A binder at this site must cover a strand surface where aromatic side chains lie among charges of both signs, along with the polar loops and helix beside it. Burying such groups costs them their water, so they need suitable partners. The target is large ribosomal subunit protein uL22 from unclassified Actinomycetota, and the binder is an antibody Fv. All structures and binding effects here are computed, not measured.

Target sequence: MGEPLVLVRAKGKYIRVSPFKIRPLMDQIRGKDFGEARQTLQFSQKLTAEHLLKVLDSAAANAENVKKVSRNELFVSEAYIGEGPTLKRIEFRAMGRTNRINKRTSHITIGLSKKEGS

Starting design, numbered sequentially along each chain: VH: QVQLVQSGAEVKKPGASVKVSCKASGYTFTSYSINWVRQAPGQGLEWMGNIYPDIGATNYNEKFKNRVTMTRDTSTSTVYMELSSLRSEDTAVYYCAREYRFVFDYWGQGTLVTVSS VL: DIVMTQSPDSLAVSLGERATINCKSSQSLRINYNGKSFLTWYQQKPGQPPKLLIYWNSKRASGVPDRFSGSGSGTDFTLTISSLQAEDVAVYYCQNSGTSRYTFGGGTKVEIK

The predicted pose of the binder on its target:
Amino acid sequence: MGEPLVLVRAKGKYIRVSPFKIRPLMDQIRGKDFGEARQTLQFSQKLTAEHLLKVLDSAAANAENVKKVSRNELFVSEAYIGEGPTLKRIEFRAMGRTNRINKRTSHITIGLSKKEGS
Amino acid sequence: QVQLVQSGAEVKKPGASVKVSCKASGYTFTSYSINWVRQAPGQGLEWMGNIYPDIGATNYNEKFKNRVTMTRDTSTSTVYMELSSLRSEDTAVYYCAREYRFVFDYWGQGTLVTVSS
Amino acid sequence: DIVMTQSPDSLAVSLGERATINCKSSQSLRINYNGKSFLTWYQQKPGQPPKLLIYWNSKRASGVPDRFSGSGSGTDFTLTISSLQAEDVAVYYCQNSGTSRYTFGGGTKVEIK
Repeated sequence: MGEPLVLVRAKGKYIRVSPFKIRPLMDQIRGKDFGEARQTLQFSQKLTAEHLLKVLDSAAANAENVKKVSRNELFVSEAYIGEGPTLKRIEFRAMGRTNRINKRTSHITIGLSKKEGS
Repeated sequence: QVQLVQSGAEVKKPGASVKVSCKASGYTFTSYSINWVRQAPGQGLEWMGNIYPDIGATNYNEKFKNRVTMTRDTSTSTVYMELSSLRSEDTAVYYCAREYRFVFDYWGQGTLVTVSS
Repeated sequence: DIVMTQSPDSLAVSLGERATINCKSSQSLRINYNGKSFLTWYQQKPGQPPKLLIYWNSKRASGVPDRFSGSGSGTDFTLTISSLQAEDVAVYYCQNSGTSRYTFGGGTKVEIK
């Protein structure tokens, strides 16, 4: 296997969504051809899908503009999440009480490669 | 001449921790994830998790999530797997493997970790 | 997690005869755009790490003899050794690579009868 691992990558950093919420969607797109992956995200009812869709489209644009490879020749060869900073917040509750809460963030990476046999 | 060379065998007592290294050579270290797989004596293969060396992102098998930590050092092209709170059931050969397009194409030689009192 | 079930647990085959190993996944591993599947076969000889044998169900890794072939689709997969050689004595594992939580079959030990 002498081919480059990934033709292009795109990253979304400091996404204000926890890795737990993004991971199921990442699993749904890994290994899919570009069109299938995009359709999955475009029609998802989860708000977090918008973050993935932006990163996916950015990777595809890089493949088309820089590497001159058509979107229909691509599949999602990498889809992974890095844990970003945890943001500590104060939540105000009734009767003047407060709670400390943690808001997790994520770093998203999507890689595209040429399909074999295309 | 992709190579993954692991650290030597270890003997540990229950409750201790072990840290196994896996040094990569012959390819661009930050371009491929490294997966850890263990094999207890006479048993099958069990995936423990992986690490993406470019940003250090990890995914752990839920079975090990509270006891395993994977890290990397890009300056030495080395990944590490640390397993804490060792039990006798953790006696196994631990393998690192490079992932290419969802396939583990190159494996380290394995590191035997023996947990006994 | 996708459960991978291999059968048989062990298999004894005469030299030169066909060996057949089955693997079943609890969910489809199909790759829609090419009809292949995210299923990998590894060969492991005693005292050695696993070695990549077949990937995407049907593609042989570099240096793997053509007597090894993978077939099946969806959830049912078969590794075939068309003419068993002495060096093929090993344990064979199938692996799900269709999700980010990789799982292995229990293994099939192949021996010479």

Each design is made from, and compared with, the best design so far.

Our model suggests that heavy-chain S31D/I55P greatly enhances recognition of the target. In CDR-H1, Asp31 keeps serine's backbone hydrogen bond to target Arg9 and adds packing and a salt bridge. In CDR-H2, Ile55 only grazes the target, whereas Pro55 rests against its Lys13 and His107. Neighbouring heavy-chain Asp54 also gains a salt bridge to target Lys13. Charge pairing and fit may both contribute, and both changes are kept.

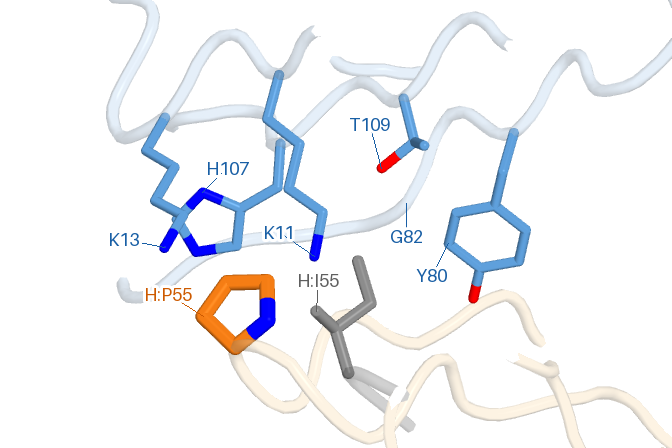
Heavy-chain I55P, with the old side chain in gray, the new in orange, and target residues including Lys13 and His107 in blue. Each close-up shows one of several predicted models, with close polar atoms joined by dashes; the discussion ignores those that don't recur across predictions.

According to the prediction, heavy-chain D105E/light-chain R101K makes the binder much worse at holding the target. Beforehand, heavy-chain Asp105 touches target Met1, and light-chain Arg101 lies near the like charge of target Arg23. Both changes preserve charge, yet the variant cannot be placed reliably, leaving the loss unexplained. Neither is kept.

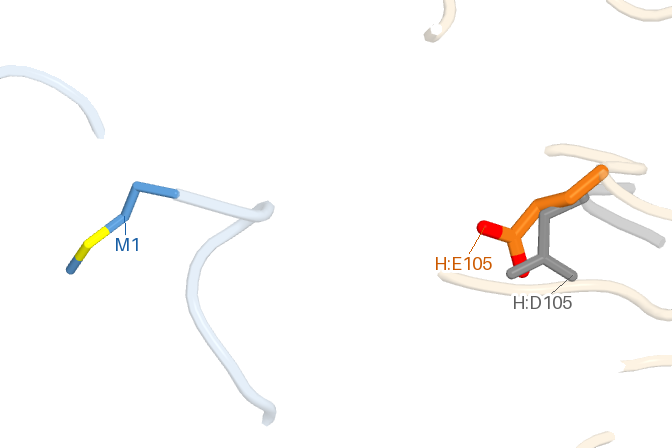
Heavy-chain D105E with target Met1.

The heavy-chain Y100S variant's predicted grip is tighter than before. In CDR-H3, Tyr100 lies against target Met1 and Glu3 and hydrogen-bonds to the target backbone at Glu3 and Leu5, while serine merely brushes Met1. Those lost contacts do not explain the gain, though a small residue may ease crowding. Ser100 is carried forward.

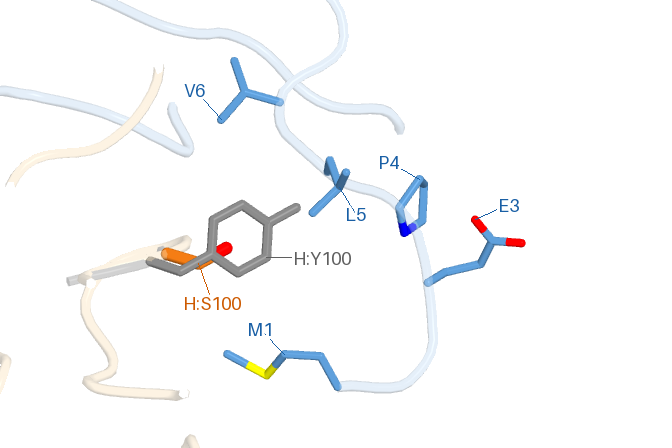
Heavy-chain Y100S with target Met1, Glu3 and Leu5.

For heavy-chain A57K/light-chain F38Y, the predicted outcome is a large loss of affinity. Heavy-chain Ala57 fits against target Gly82 and His107, its backbone bonding to target Tyr80. Lysine bonds to the target's Glu83 backbone instead, and heavy-chain Ser33 and Asn50 also lose Tyr80. Light-chain Tyr38 adds a hydrogen bond to target Gly31 but leaves target Arg30. Lysine's bulk may displace CDR-H2, although neither change is isolated. Both are dropped.

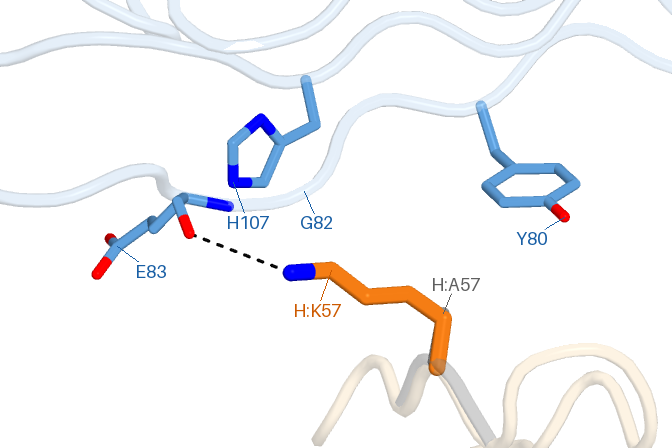
Heavy-chain A57K near target Tyr80, Gly82 and Glu83, with the old binder laid onto the new pose.

Following heavy-chain F102W/light-chain Y33N, the binder is expected to bind far more weakly. Heavy-chain Trp102 retains most of phenylalanine's contacts but loses target Gly31. In CDR-L1, Tyr33 lies against target Asp33, Phe75 and Lys115 and bonds to the target backbone, whereas asparagine makes no lasting contact. Losing that broad ring is a plausible cause, and the pair is set aside.

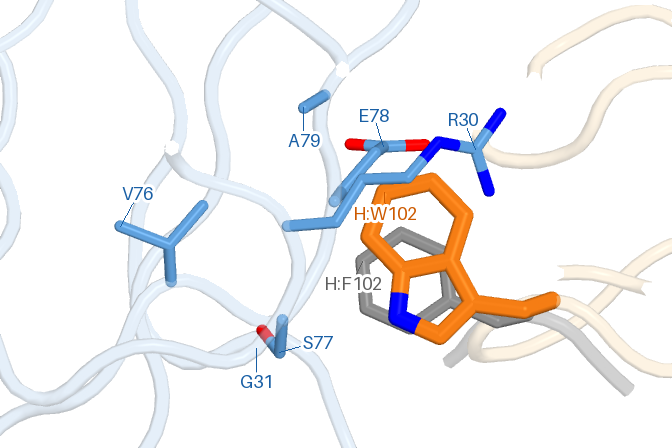
Heavy-chain F102W with target Arg30, Gly31 and Ser77 through Ala79.

Our model suggests that heavy-chain T58K/R101Q improves recognition. Position 58 keeps its backbone pairing with target Glu83. In CDR-H3, Arg101 bonds to the target's Glu3 backbone, while Gln101 bonds to that of Leu5 and settles against target Leu5 and Ser77. Heavy-chain Glu99 also gains a salt bridge to target Arg30. The shorter, neutral amide may fit better, but the credit cannot be divided. Both changes stay.

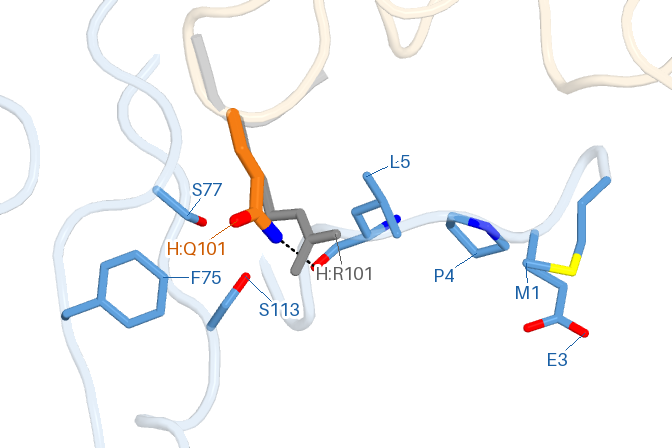
Heavy-chain R101Q with target Glu3, Leu5 and Ser77.

According to the prediction, heavy-chain F102V leaves the binder much less able to hold the target. Phe102 spans the target's Arg30–Gly31 loop and Val76–Ala79 strand. With valine, no dependable binding arrangement emerges, probably because a short, branched side chain cannot cover both surfaces. Phenylalanine stays.

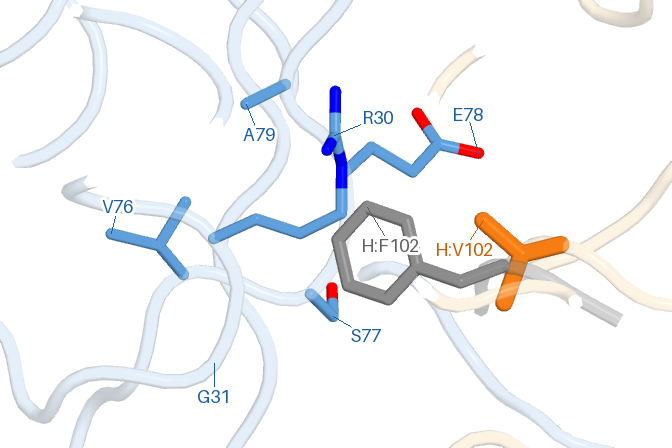
Heavy-chain F102V with target Arg30, Gly31 and Val76 through Ala79.

The light-chain Y33Q/S100P variant's modelled grip is far looser. Glutamine removes the ring that meets target Asp33, Phe75 and Lys115. In CDR-L3, Ser100 bonds to target Asp27 through both side chain and backbone, and proline has neither a hydroxyl nor an amide hydrogen. Either loss could matter, but the variant's placement is too uncertain to tell. Both are discarded.

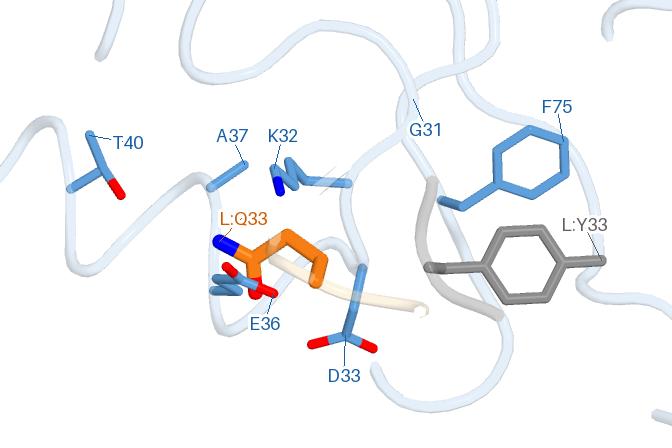
Light-chain Y33Q near target Gly31, Asp33 and Phe75, with the variant laid onto the earlier design's pose.

For heavy-chain Y52D, the prediction is a loss of affinity. Tyr52 hydrogen-bonds to target Arg9 and Glu78 and lies across target Glu78, Tyr80 and Thr109. Aspartate forms a salt bridge with target Lys11 and a hydrogen bond to Thr109, but heavy-chain Ser33 and Asn50 lose contacts with Tyr80. The new charge pair apparently cannot replace the ring, so tyrosine remains.

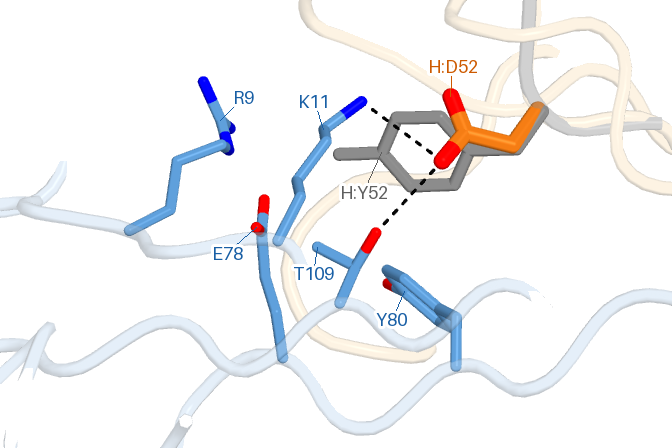
Heavy-chain Y52D with target Arg9, Lys11, Glu78 and Tyr80.

Following heavy-chain N50Y/Q101S, predicted binding is much weaker. Tyr50 still touches target Tyr80 but trades asparagine's hydrogen bond to it for one to the target's Ile81 backbone, and heavy-chain Tyr52 loses target Glu78. Ser101 gives up glutamine's hold on target Leu5. Crowding at one position and insufficient reach at the other may both contribute. Neither is retained.

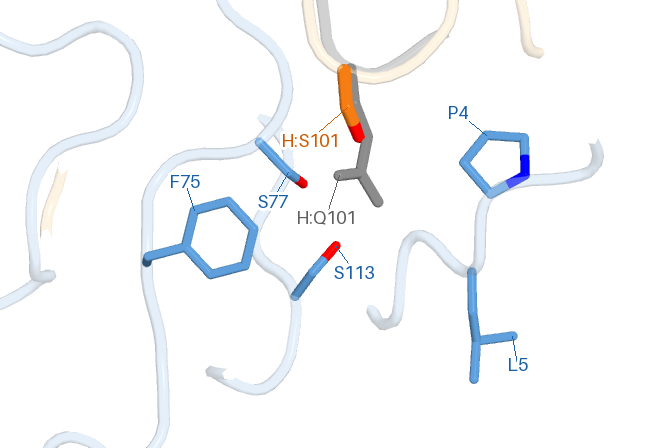
Heavy-chain Q101S with target Pro4, Leu5 and Ser77.

Our model suggests that light-chain F38K severely hinders recognition. This CDR-L1 phenylalanine lies on target Gly31, and the lysine variant cannot be positioned with confidence. Glycine exposes backbone that a flat ring can cover, whereas a positive charge may be unwelcome beside target Arg30. The change is rejected.

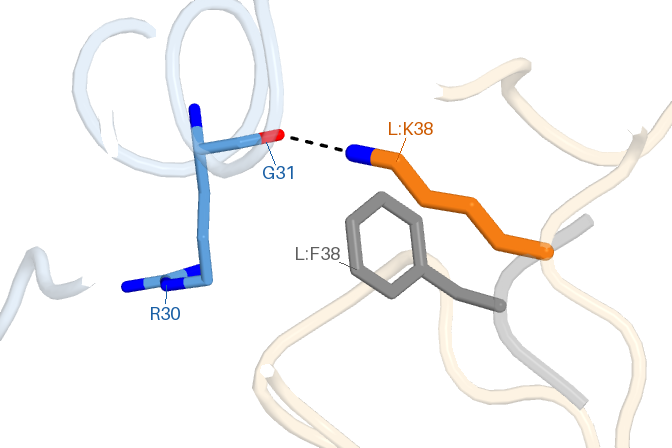
Light-chain F38K with target Arg30 and Gly31.

According to the prediction, light-chain G98L makes the binder worse at holding the target. In CDR-L3, Gly98 scarcely meets target Asp27 and Arg30. Leucine gains a backbone hydrogen bond to Arg30, but heavy-chain Phe102 loses target Gly31 and light-chain Arg30 loses target Gln28. The added bulk may shift nearby loops, and glycine is retained.

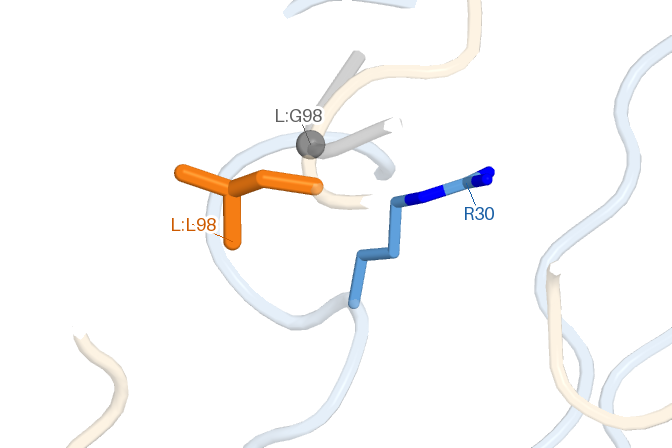
Light-chain G98L with target Arg30.

The heavy-chain D105G/light-chain Y102N variant's computed grip is looser than before. Heavy-chain Asp105 only skims target Leu5, while glycine makes a backbone bond to target Glu3, which also gains other heavy-chain partners. However, light-chain Asn102 loses tyrosine's packing and hydrogen bond with target Arg30. That loss seems to outweigh the new contacts, and the pair is dropped.

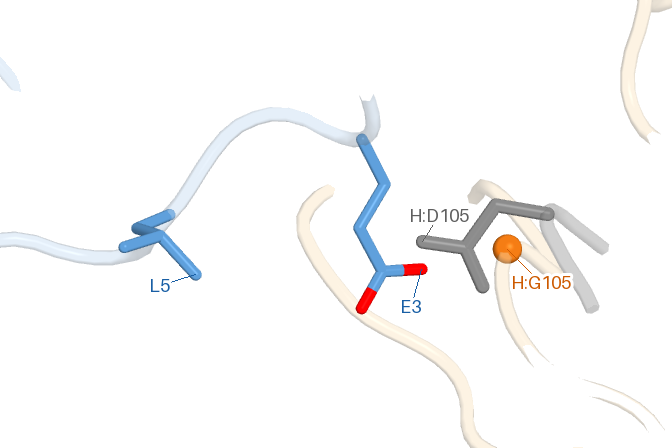
Heavy-chain D105G with target Glu3 and Leu5.

For heavy-chain Y52R/D54R, affinity is predicted to fall. Arg52 forms a salt bridge with target Glu78 but brings positive charge near target Arg9, formerly tyrosine's hydrogen-bond partner. Arg54 replaces salt bridges to target Lys11 and Lys13 with a like charge near Lys11. Repulsion from this basic strand is a likely cause, and neither change is adopted.

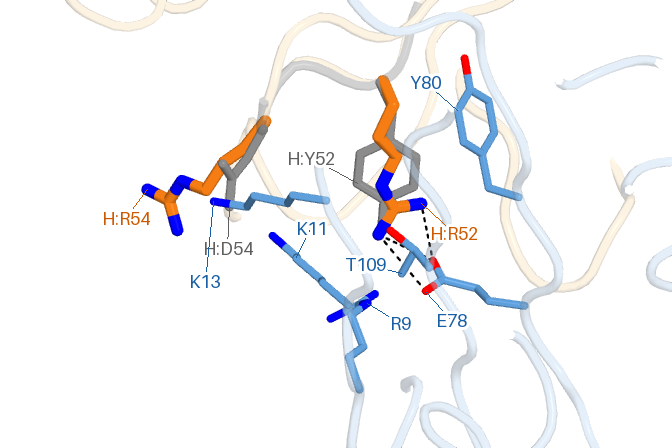
Heavy-chain Y52R/D54R with target Arg9, Lys11, Lys13 and Glu78.

Following heavy-chain D54S/light-chain Y102V, the binder is expected to bind much more weakly. Heavy-chain Ser54 keeps the backbone bond to target Lys11 but loses aspartate's salt bridges. Light-chain Val102 lacks tyrosine's contact with target Arg30, which also loses heavy-chain Glu99. Both basic patches appear less well partnered, so either could be responsible. The pair is discarded.

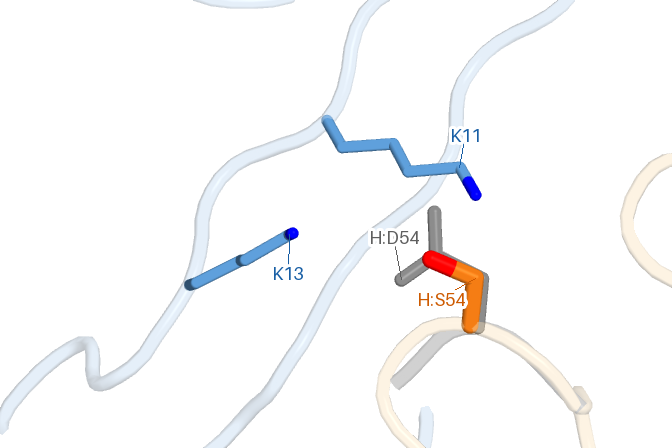
Heavy-chain D54S with target Lys11 and Lys13.

Our model suggests that heavy-chain D31Y/A57H strongly impairs recognition. Tyr31 keeps only the backbone bond to target Arg9, forfeiting the salt bridge. His57 bonds to target Thr109 but loses alanine's contacts with target Tyr80, which heavy-chain Asn50 also leaves. As with lysine, bulk at position 57 may be at fault, although the lost charge could matter too. Neither is kept.

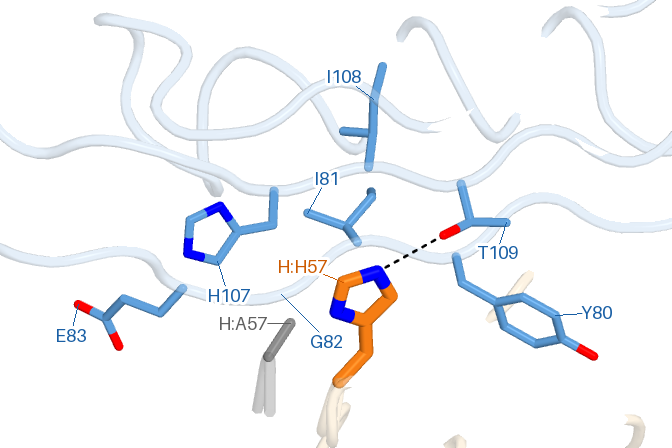
Heavy-chain A57H with target Tyr80, Gly82, His107 and Thr109.

According to the prediction, heavy-chain E99D makes the binder far worse at holding the target. Glu99 reaches from CDR-H3 to pair with target Arg30, whereas aspartate finds no stable partner, and heavy-chain Phe102 loses target Gly31. With charge unchanged, the missing methylene points to reach as the requirement. Glutamate stays.

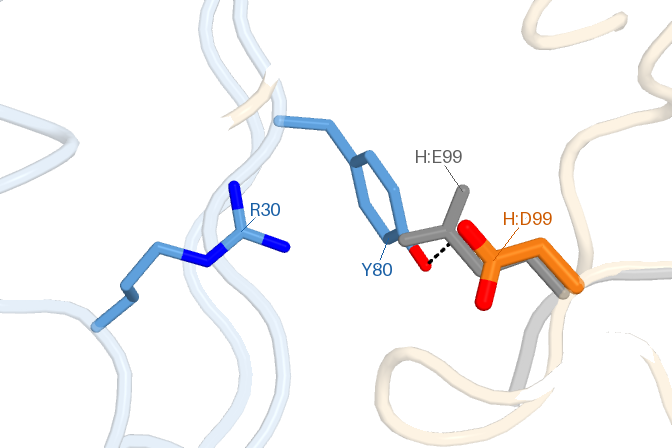
Heavy-chain E99D with target Arg30 and Tyr80.

The best design overall carries heavy-chain S31D/I55P/T58K/Y100S/R101Q and an unchanged light chain. Its interface is modelled with confidence, and it is predicted to bind far better than the starting design.

Final sequence: VH: QVQLVQSGAEVKKPGASVKVSCKASGYTFTDYSINWVRQAPGQGLEWMGNIYPDPGAKNYNEKFKNRVTMTRDTSTSTVYMELSSLRSEDTAVYYCARESQFVFDYWGQGTLVTVSS VL: DIVMTQSPDSLAVSLGERATINCKSSQSLRINYNGKSFLTWYQQKPGQPPKLLIYWNSKRASGVPDRFSGSGSGTDFTLTISSLQAEDVAVYYCQNSGTSRYTFGGGTKVEIK

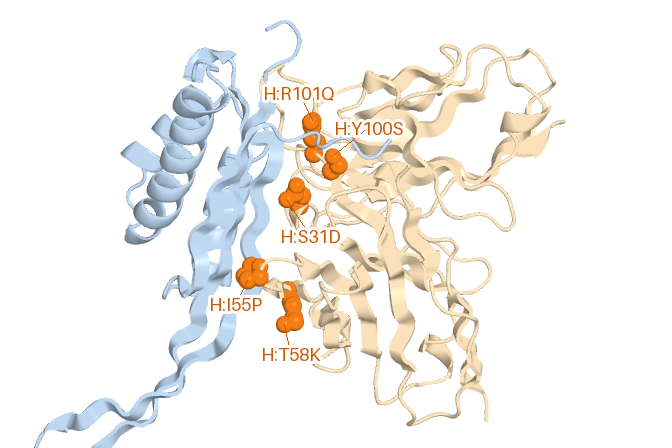
The final complex, with the target in pale blue, the binder in pale orange and side chains that differ from the start as orange spheres.

The predictions favor acidic partners for the target's basic residues: heavy-chain Asp31 for Arg9, Asp54 for Lys11 and Lys13, and the longer Glu99 for Arg30. They also favor aromatic cover around target Arg30, Gly31 and Phe75 through Tyr80, supplied by heavy-chain Tyr52 and Phe102 and light-chain Tyr33, Phe38 and Tyr102. Among these, single changes directly support heavy-chain Tyr52, Glu99 and Phe102 and light-chain Phe38, while the rest depend on paired changes.

Small residues are preferred at heavy-chain 100 and light-chain 98. Paired changes also point to compact heavy-chain Pro55 and Ala57, amides at heavy-chain 50 and 101, and light-chain Ser100 facing target Asp27. The predictions argue against positive charge facing the basic strand, bulk that disturbs the contacts around target Tyr80, and shortening the side chains that enclose target Arg30, even when a new hydrogen bond appears elsewhere.